Biochemist: The target is the group 1 truncated hemoglobin from Marinicauda.

Target sequence: MTTIYDRYGGFAKLRKVISDFYERVLDDQRLSPFFEHIEMARLIDHQTKFIASITGGPASFTNSQLQRAHARLGITSGDFRAVVQLLEETFEDHGFESADIAQVMREVRQREGYIVSADVKSDA

Starting minibinder: SSYPLRYEFLFDLLIFPVFLVRNRPSNYEELIKEFFDAYKEMAGDDEEFKEELEEFEERVKKKAKKLYQ

Backbone model:
Amino acid sequence: MTTIYDRYGGFAKLRKVISDFYERVLDDQRLSPFFEHIEMARLIDHQTKFIASITGGPASFTNSQLQRAHARLGITSGDFRAVVQLLEETFEDHGFESADIAQVMREVRQREGYIVSADVKSDA
Amino acid sequence: SSYPLRYEFLFDLLIFPVFLVRNRPSNYEELIKEFFDAYKEMAGDDEEFKEELEEFEERVKKKAKKLYQ
């Protein structure tokens, strides 16, 4: 069976999706100032490589390192899901089939437990 | 290795600003320092990445302060 990467046009197609995703992020005027001096092409390339790698291999740094980085920050499930929902909508708008999108989103959502601080989900 | 760490950091660079915008914590300077200190520690001896993290930290602090005014 071919991978999602192969079926949808490989790196170039994924890069278009990720580029569009960040354009949507930058349309939010509360978020865009955080990105003013970031080389967006480099950020987009790195995130595209991440998405490409999770459809062909799940390797990442250890869960304990990720959890320690976020443990005291108070990041909520709502914060994480807002980002993930926007990414999901972008894949939908680029013609990805729902089963393939669900697969990509499962890989992305595996990080929720390591990023979200415990028990700050009262607004969900 | 630092390669997976850089990818995780770039994704977190988006999530942390979303958190700052939505929650506007009064101790935001402390939280920003803690976030970036954790990544600088995980960067180990990758000094180029540590410099990138310090630059991002200063930008995030400046933008959060301006946003919260």
């Amino acid at each position: 069976m071919t991978t999602i990467y192969d079926r949808y046009g490989g790196f170039a197609k994924l890069r278009k999706v990720i580029s569009d995703f960040y354009e949507r992020v930058l349309d939010d005027q509360r978020l865009s100032p955080f990105f003013e001096h970031i080389e967006m092409a480099r950020l987009i390339d790195h995130q595209t490589k991440f998405i490409a790698s999770i459809t062909g291999g799940p390797a990442s740094f250890t869960n304990s390192q990720l959890q320690r980085a976020h443990a005291r920050l108070g990041i909520t499930s709502g914060d994480f899901r807002a980002v993930v929902q926007l990414l999901e909508e972008t894949f939908e708008d680029h013609g990805f089939e729902s089963a393939d999108i669900a697969q990509v989103m499962r890989e992305v959502r595996q990080r929720e437990g390591y990023i979200v601080s415990a028990d700050v989900k009262s607004d969900a | 290795s630092s390669y997976p760490l850089r990818y995780e950091f770039l994704f977190d660079l988006l999530i942390f600003p979303v958190f700052l915008v939505r929650n506007r914590p009064s101790n935001y300077e402390e939280l920003i320092k803690e976030f970036f200190d954790a990544y600088k520690e995980m960067a180990g001896d990758d000094e180029e990445f540590k410099e990138e993290l310090e630059e991002f930290e200063e930008r995030v602090k400046k933008k959060a302060k301006k946003l919260y005014q």

All structures and binding effects discussed here are computed predictions, not experimental measurements.

What does E8K do in the first trial?

Structural biologist: It is predicted to weaken binding, so the starting design stays the running best. Binder Glu8, in helix 1, only grazes target Phe61 and Leu66. The lysine cannot be placed reliably, so the contacts don't explain the cost of reversing this charge.

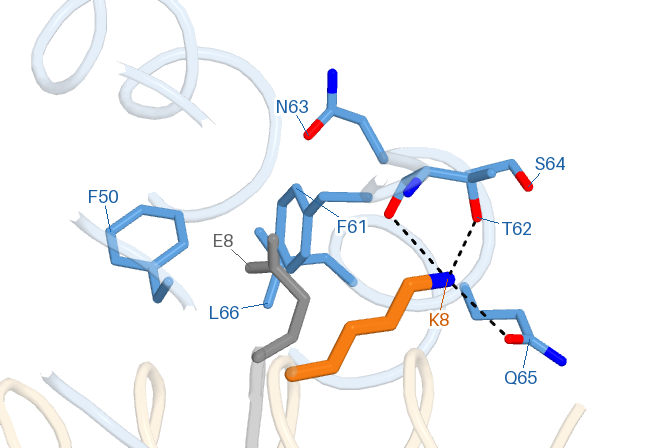
E8K near target Phe61 and Leu66, with the old side chain gray, the new one orange and target residues blue. Here and below, any dashes link polar atoms that lie close in one sampled model; the text goes by what most predictions agree on, which may be fewer bonds.

Biochemist: How about F35H, in helix 2?

Structural biologist: Predicted binding is about the same, and the swap is dropped. Binder Phe35 rests against target Leu73; the more polar histidine ring keeps that contact and adds target His70. Elsewhere, some contacts form and others break.

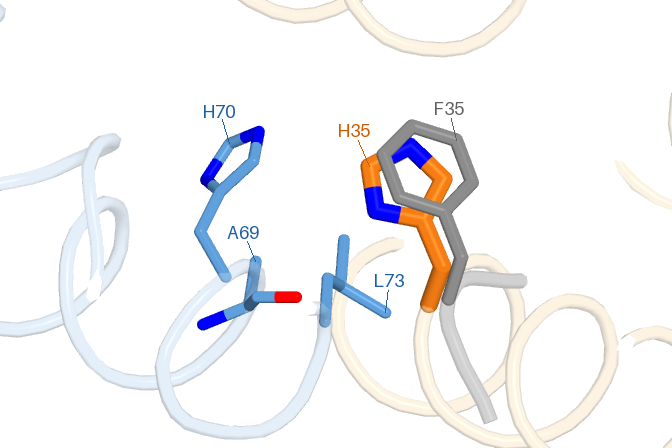
F35H beside target Ala69, His70 and Leu73.

Biochemist: And V18I, back in helix 1?

Structural biologist: It is predicted to bind about as well, so valine stays. Binder Val18 sits against target Leu31, Asp79 and Val83. Isoleucine is one carbon larger, but its placement is too uncertain to say what it touches.

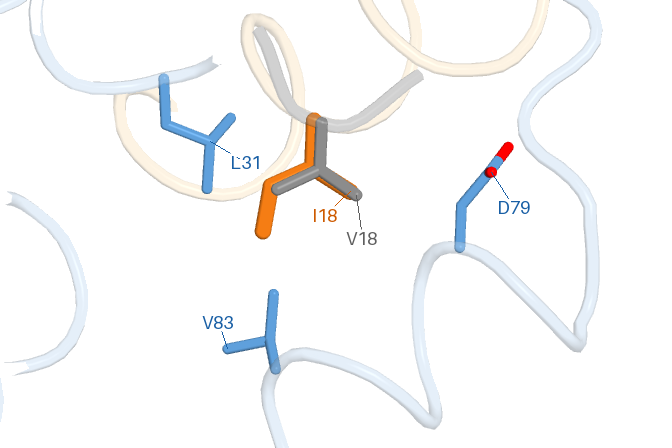
V18I with target Leu31, Asp79 and Val83.

Biochemist: What happens next door with F19D?

Structural biologist: That variant is predicted to bind worse and is set aside. Binder Phe19 lies against target Gly74, Ile75 and Asp79. The aspartate has no dependable modelled position, but it plausibly sacrifices nonpolar packing while bringing a negative charge near target Asp79.

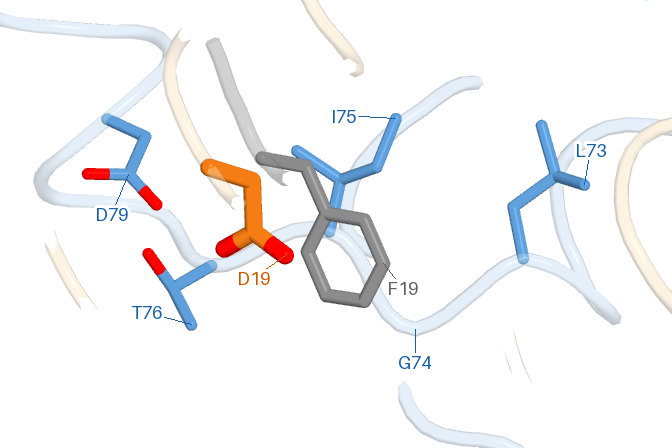
F19D near target Gly74, Ile75 and Asp79.

Biochemist: What about P17F?

Structural biologist: It is predicted to strengthen binding greatly, giving a new running best. Binder Pro17 touches target Phe34, whereas phenylalanine reaches both Phe34 and Phe35 of the target. Binder Phe16 also gains contact with target Ile75. The ring probably covers this aromatic patch more fully, and removing a proline may let helix 1 form more regular backbone hydrogen bonds.

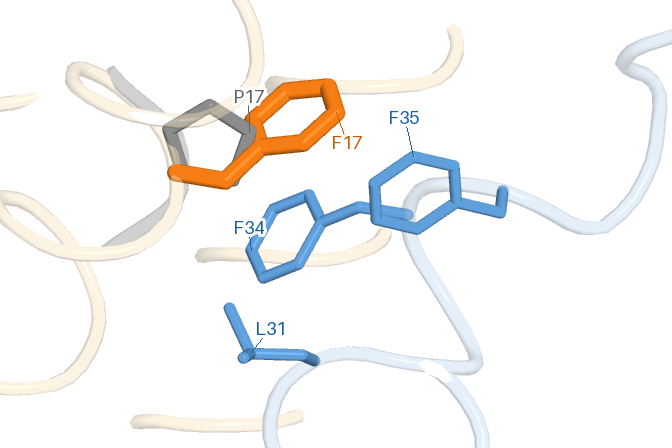
P17F beside target Leu31, Phe34 and Phe35.

Biochemist: And F17L at that same position?

Structural biologist: Little change in binding is predicted, so binder Phe17 is retained. Leucine meets the same two target phenylalanines, which suggests that a sizeable nonpolar side chain suffices here, aromatic or not.

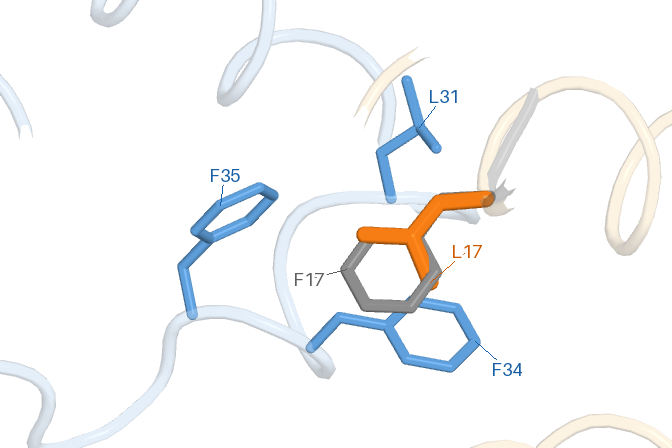
F17L with target Leu31, Phe34 and Phe35.

Biochemist: How does the P4L/L14F trial go?

Structural biologist: The pair is predicted to bind far worse and is discarded. Binder Pro4, in a loop, touches target Phe61, while its replacement finds no lasting partner. In helix 1, binder Leu14 nestles among target Phe21, Tyr22, Val25 and Val83; phenylalanine keeps these and adds target Phe35, but binder Phe11, Phe16 and Val18 each lose a contact. The larger ring may push the helix out of place, though neither swap is tested alone.

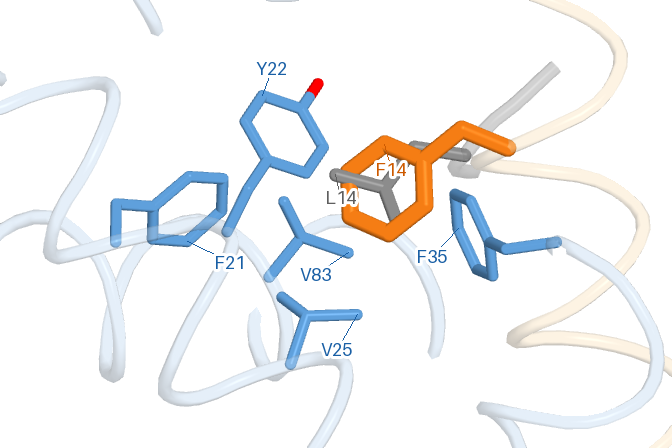
L14F among target Phe21, Tyr22, Val25, Phe35 and Val83.

Biochemist: What does R6M do?

Structural biologist: It leaves predicted binding essentially unchanged and isn't kept. Binder Arg6, in helix 1, lies near the likewise positive target Arg42. Methionine removes that pairing but makes no stable contact, so the repulsion may cost little.

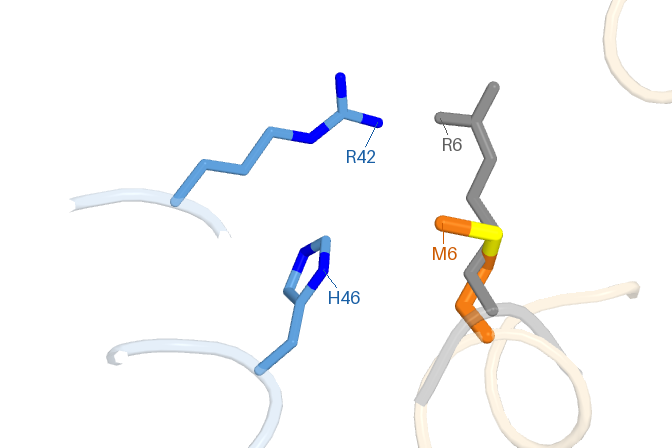
R6M near target Arg42 and His46.

Biochemist: And K63V, over in helix 3?

Structural biologist: The design is predicted to bind similarly, so lysine stays. Binder Lys63 leans on target Pro33 and Phe34 and forms a salt bridge with target Glu36. Valine keeps the first two contacts and loses Glu36, suggesting the bridge is dispensable.

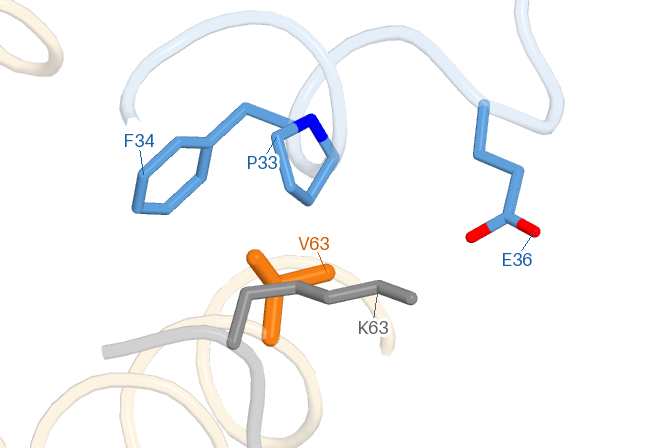
K63V beside target Pro33, Phe34 and Glu36.

Biochemist: What comes of F17Y?

Structural biologist: Tyrosine is predicted to weaken binding, and binder Phe17 stays. The new ring still meets target Phe34 but trades target Phe35 for Leu31, while binder Leu10, Leu14 and Val18 each lose a contact. Since phenylalanine and leucine fare alike, the likely trouble is accommodating a polar hydroxyl in this nonpolar patch.

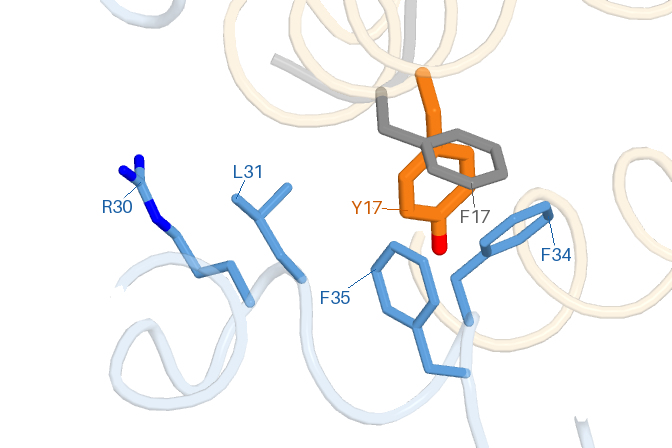
F17Y with target Arg30, Leu31, Phe34 and Phe35.

Biochemist: How about L10Y, earlier in helix 1?

Structural biologist: This variant is predicted to bind better and becomes the running best. Both side chains lie against target Leu43 and His46, so the local contacts don't explain the gain. Elsewhere, binder Tyr7 and Glu8 pick up target Phe50, and binder Glu52 forms a salt bridge with target Arg42. The larger ring may subtly reseat the binder.

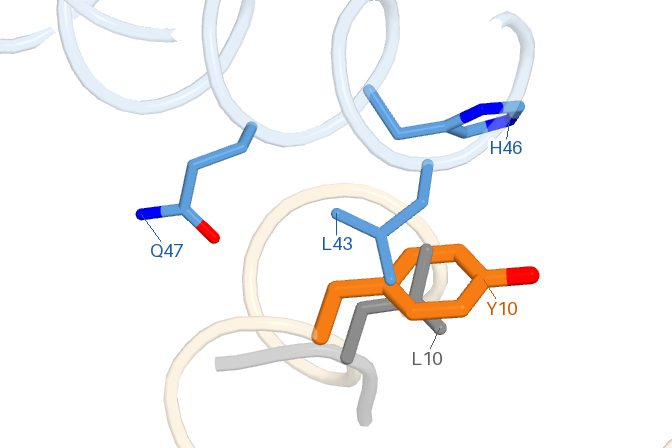
L10Y beside target Leu43, His46 and Gln47.

Biochemist: What is the effect of R59H?

Structural biologist: Predicted binding hardly moves, so arginine remains. Either residue at this helix 3 position rests on target His37, a contact that apparently doesn't need arginine's length or full charge.

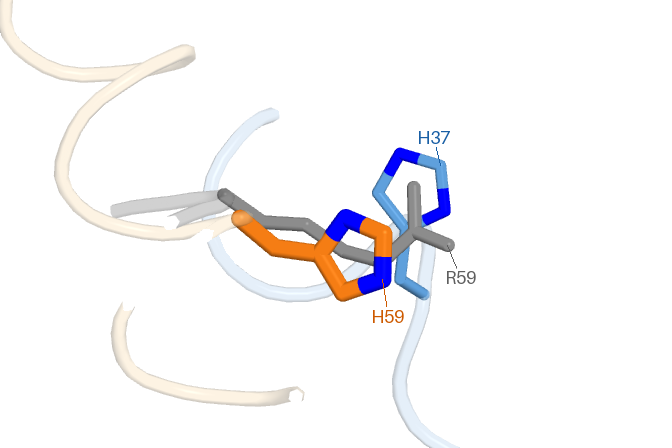
R59H next to target His37.

Biochemist: And F35L?

Structural biologist: It is predicted to make no real difference and isn't adopted. In the running best, binder Phe35 touches target His70 and Leu73, and leucine does too. Together with the histidine trial, this suggests a tolerant position.

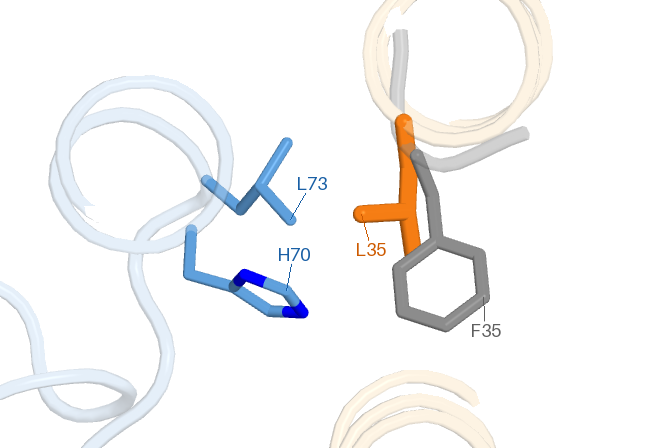
F35L with target His70 and Leu73.

Biochemist: How does R22H fare?

Structural biologist: Binding is predicted to hold level, and arginine stays. Binder Arg22, late in helix 1, forms salt bridges with target Asp79 and Asp123, whereas histidine only brushes target Arg30 and Asp79. Those bridges seem to add little, perhaps because water competes for the charges.

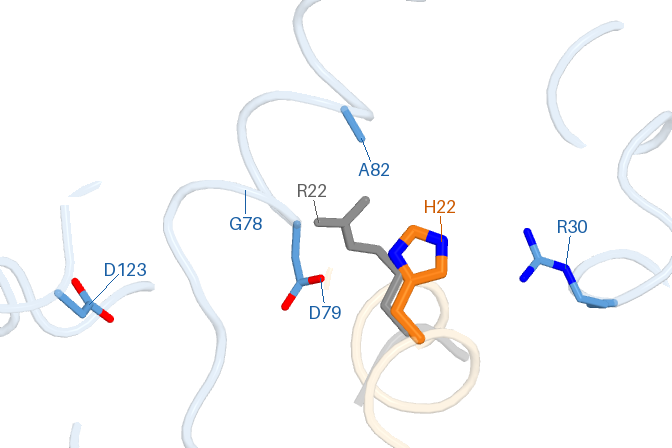
R22H near target Arg30, Asp79 and Asp123.

Biochemist: What about F56L/K63T?

Structural biologist: Together they are predicted to strengthen binding, and both enter the running best. In helix 3, binder Leu56 touches target Ile38 just as phenylalanine does. Binder Thr63 keeps target Pro33 and Phe34 but gives up the salt bridge to Glu36. Smaller side chains might let the helix settle more comfortably, but no new contact accounts for the gain, and neither swap can be credited alone.

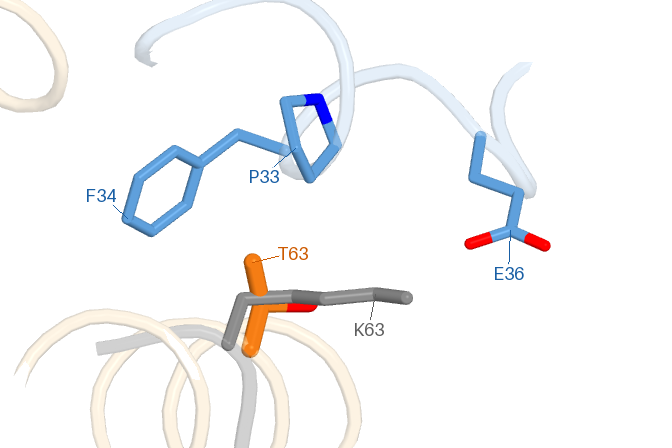
K63T beside target Pro33, Phe34 and Glu36.

Biochemist: And E8N/R22Q?

Structural biologist: That combination is predicted to bind worse and is dropped. By now binder Glu8 lies against target Phe50 and forms a salt bridge with target Arg111; asparagine exchanges both for target Leu66. Binder Gln22 lacks arginine's bridge to target Asp79 and only skims that residue and Arg30. The E8K and R22H trials hint that position 8 matters more, but this trial doesn't separate the swaps.

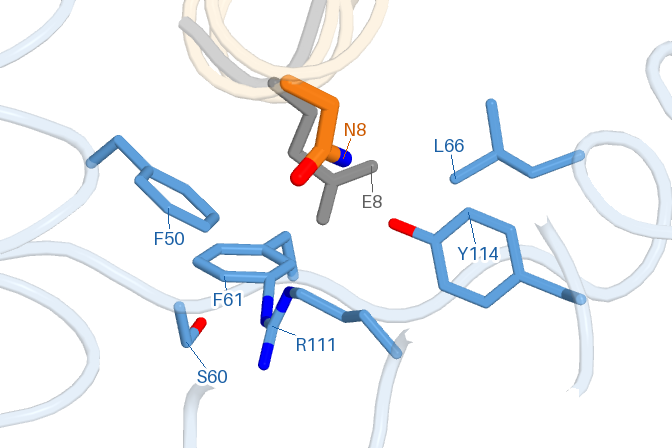
E8N with target Phe50, Leu66 and Arg111.

Biochemist: Which design comes out best overall?

Structural biologist: The one carrying L10Y/P17F/F56L/K63T, which is predicted to bind far better than the start, with a confidently modelled interface.

Its sequence: SSYPLRYEFYFDLLIFFVFLVRNRPSNYEELIKEFFDAYKEMAGDDEEFKEELEELEERVKKTAKKLYQ

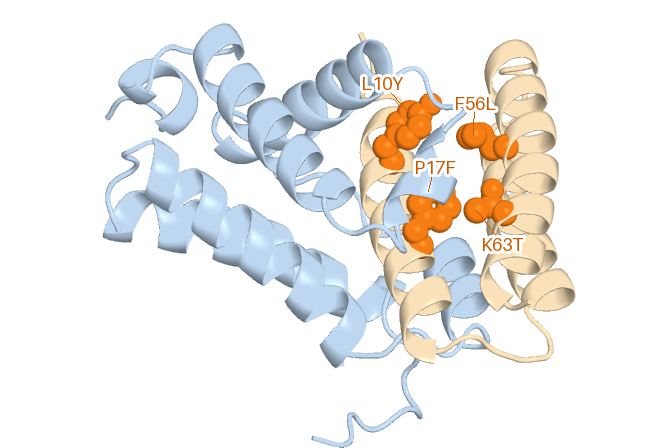
The final complex, with the target pale blue, the binder pale orange and the L10Y/P17F/F56L/K63T side chains as orange spheres.

Biochemist: So what does this target want from a binder?

Structural biologist: The predictions favor a largely nonpolar helix 1. Binder Phe11, Leu14, Ile15 and Val18 cover a surface that includes target Phe21, Val25, Leu31, Phe80, Val83 and Ile115, while binder Phe19 covers target Gly74 and Ile75. The clearest preference is for phenylalanine or leucine at binder position 17, against target Phe34 and Phe35.

At binder position 10 they favor tyrosine, which in the final model lies along target Leu43, His46 and Gln47 and hydrogen-bonds to Arg42. Glutamate is favored at binder position 8, near target Arg111. In helix 3, binder Leu56 and Thr63 are favored as a pair, facing target Ile38, Pro33 and Phe34. Binder positions 6, 18, 22, 35 and 59 tolerate the single swaps tried.

On the binder, the predictions argue against proline or tyrosine at 17, aspartate at 19, lysine at 8, and the combinations P4L/L14F and E8N/R22Q.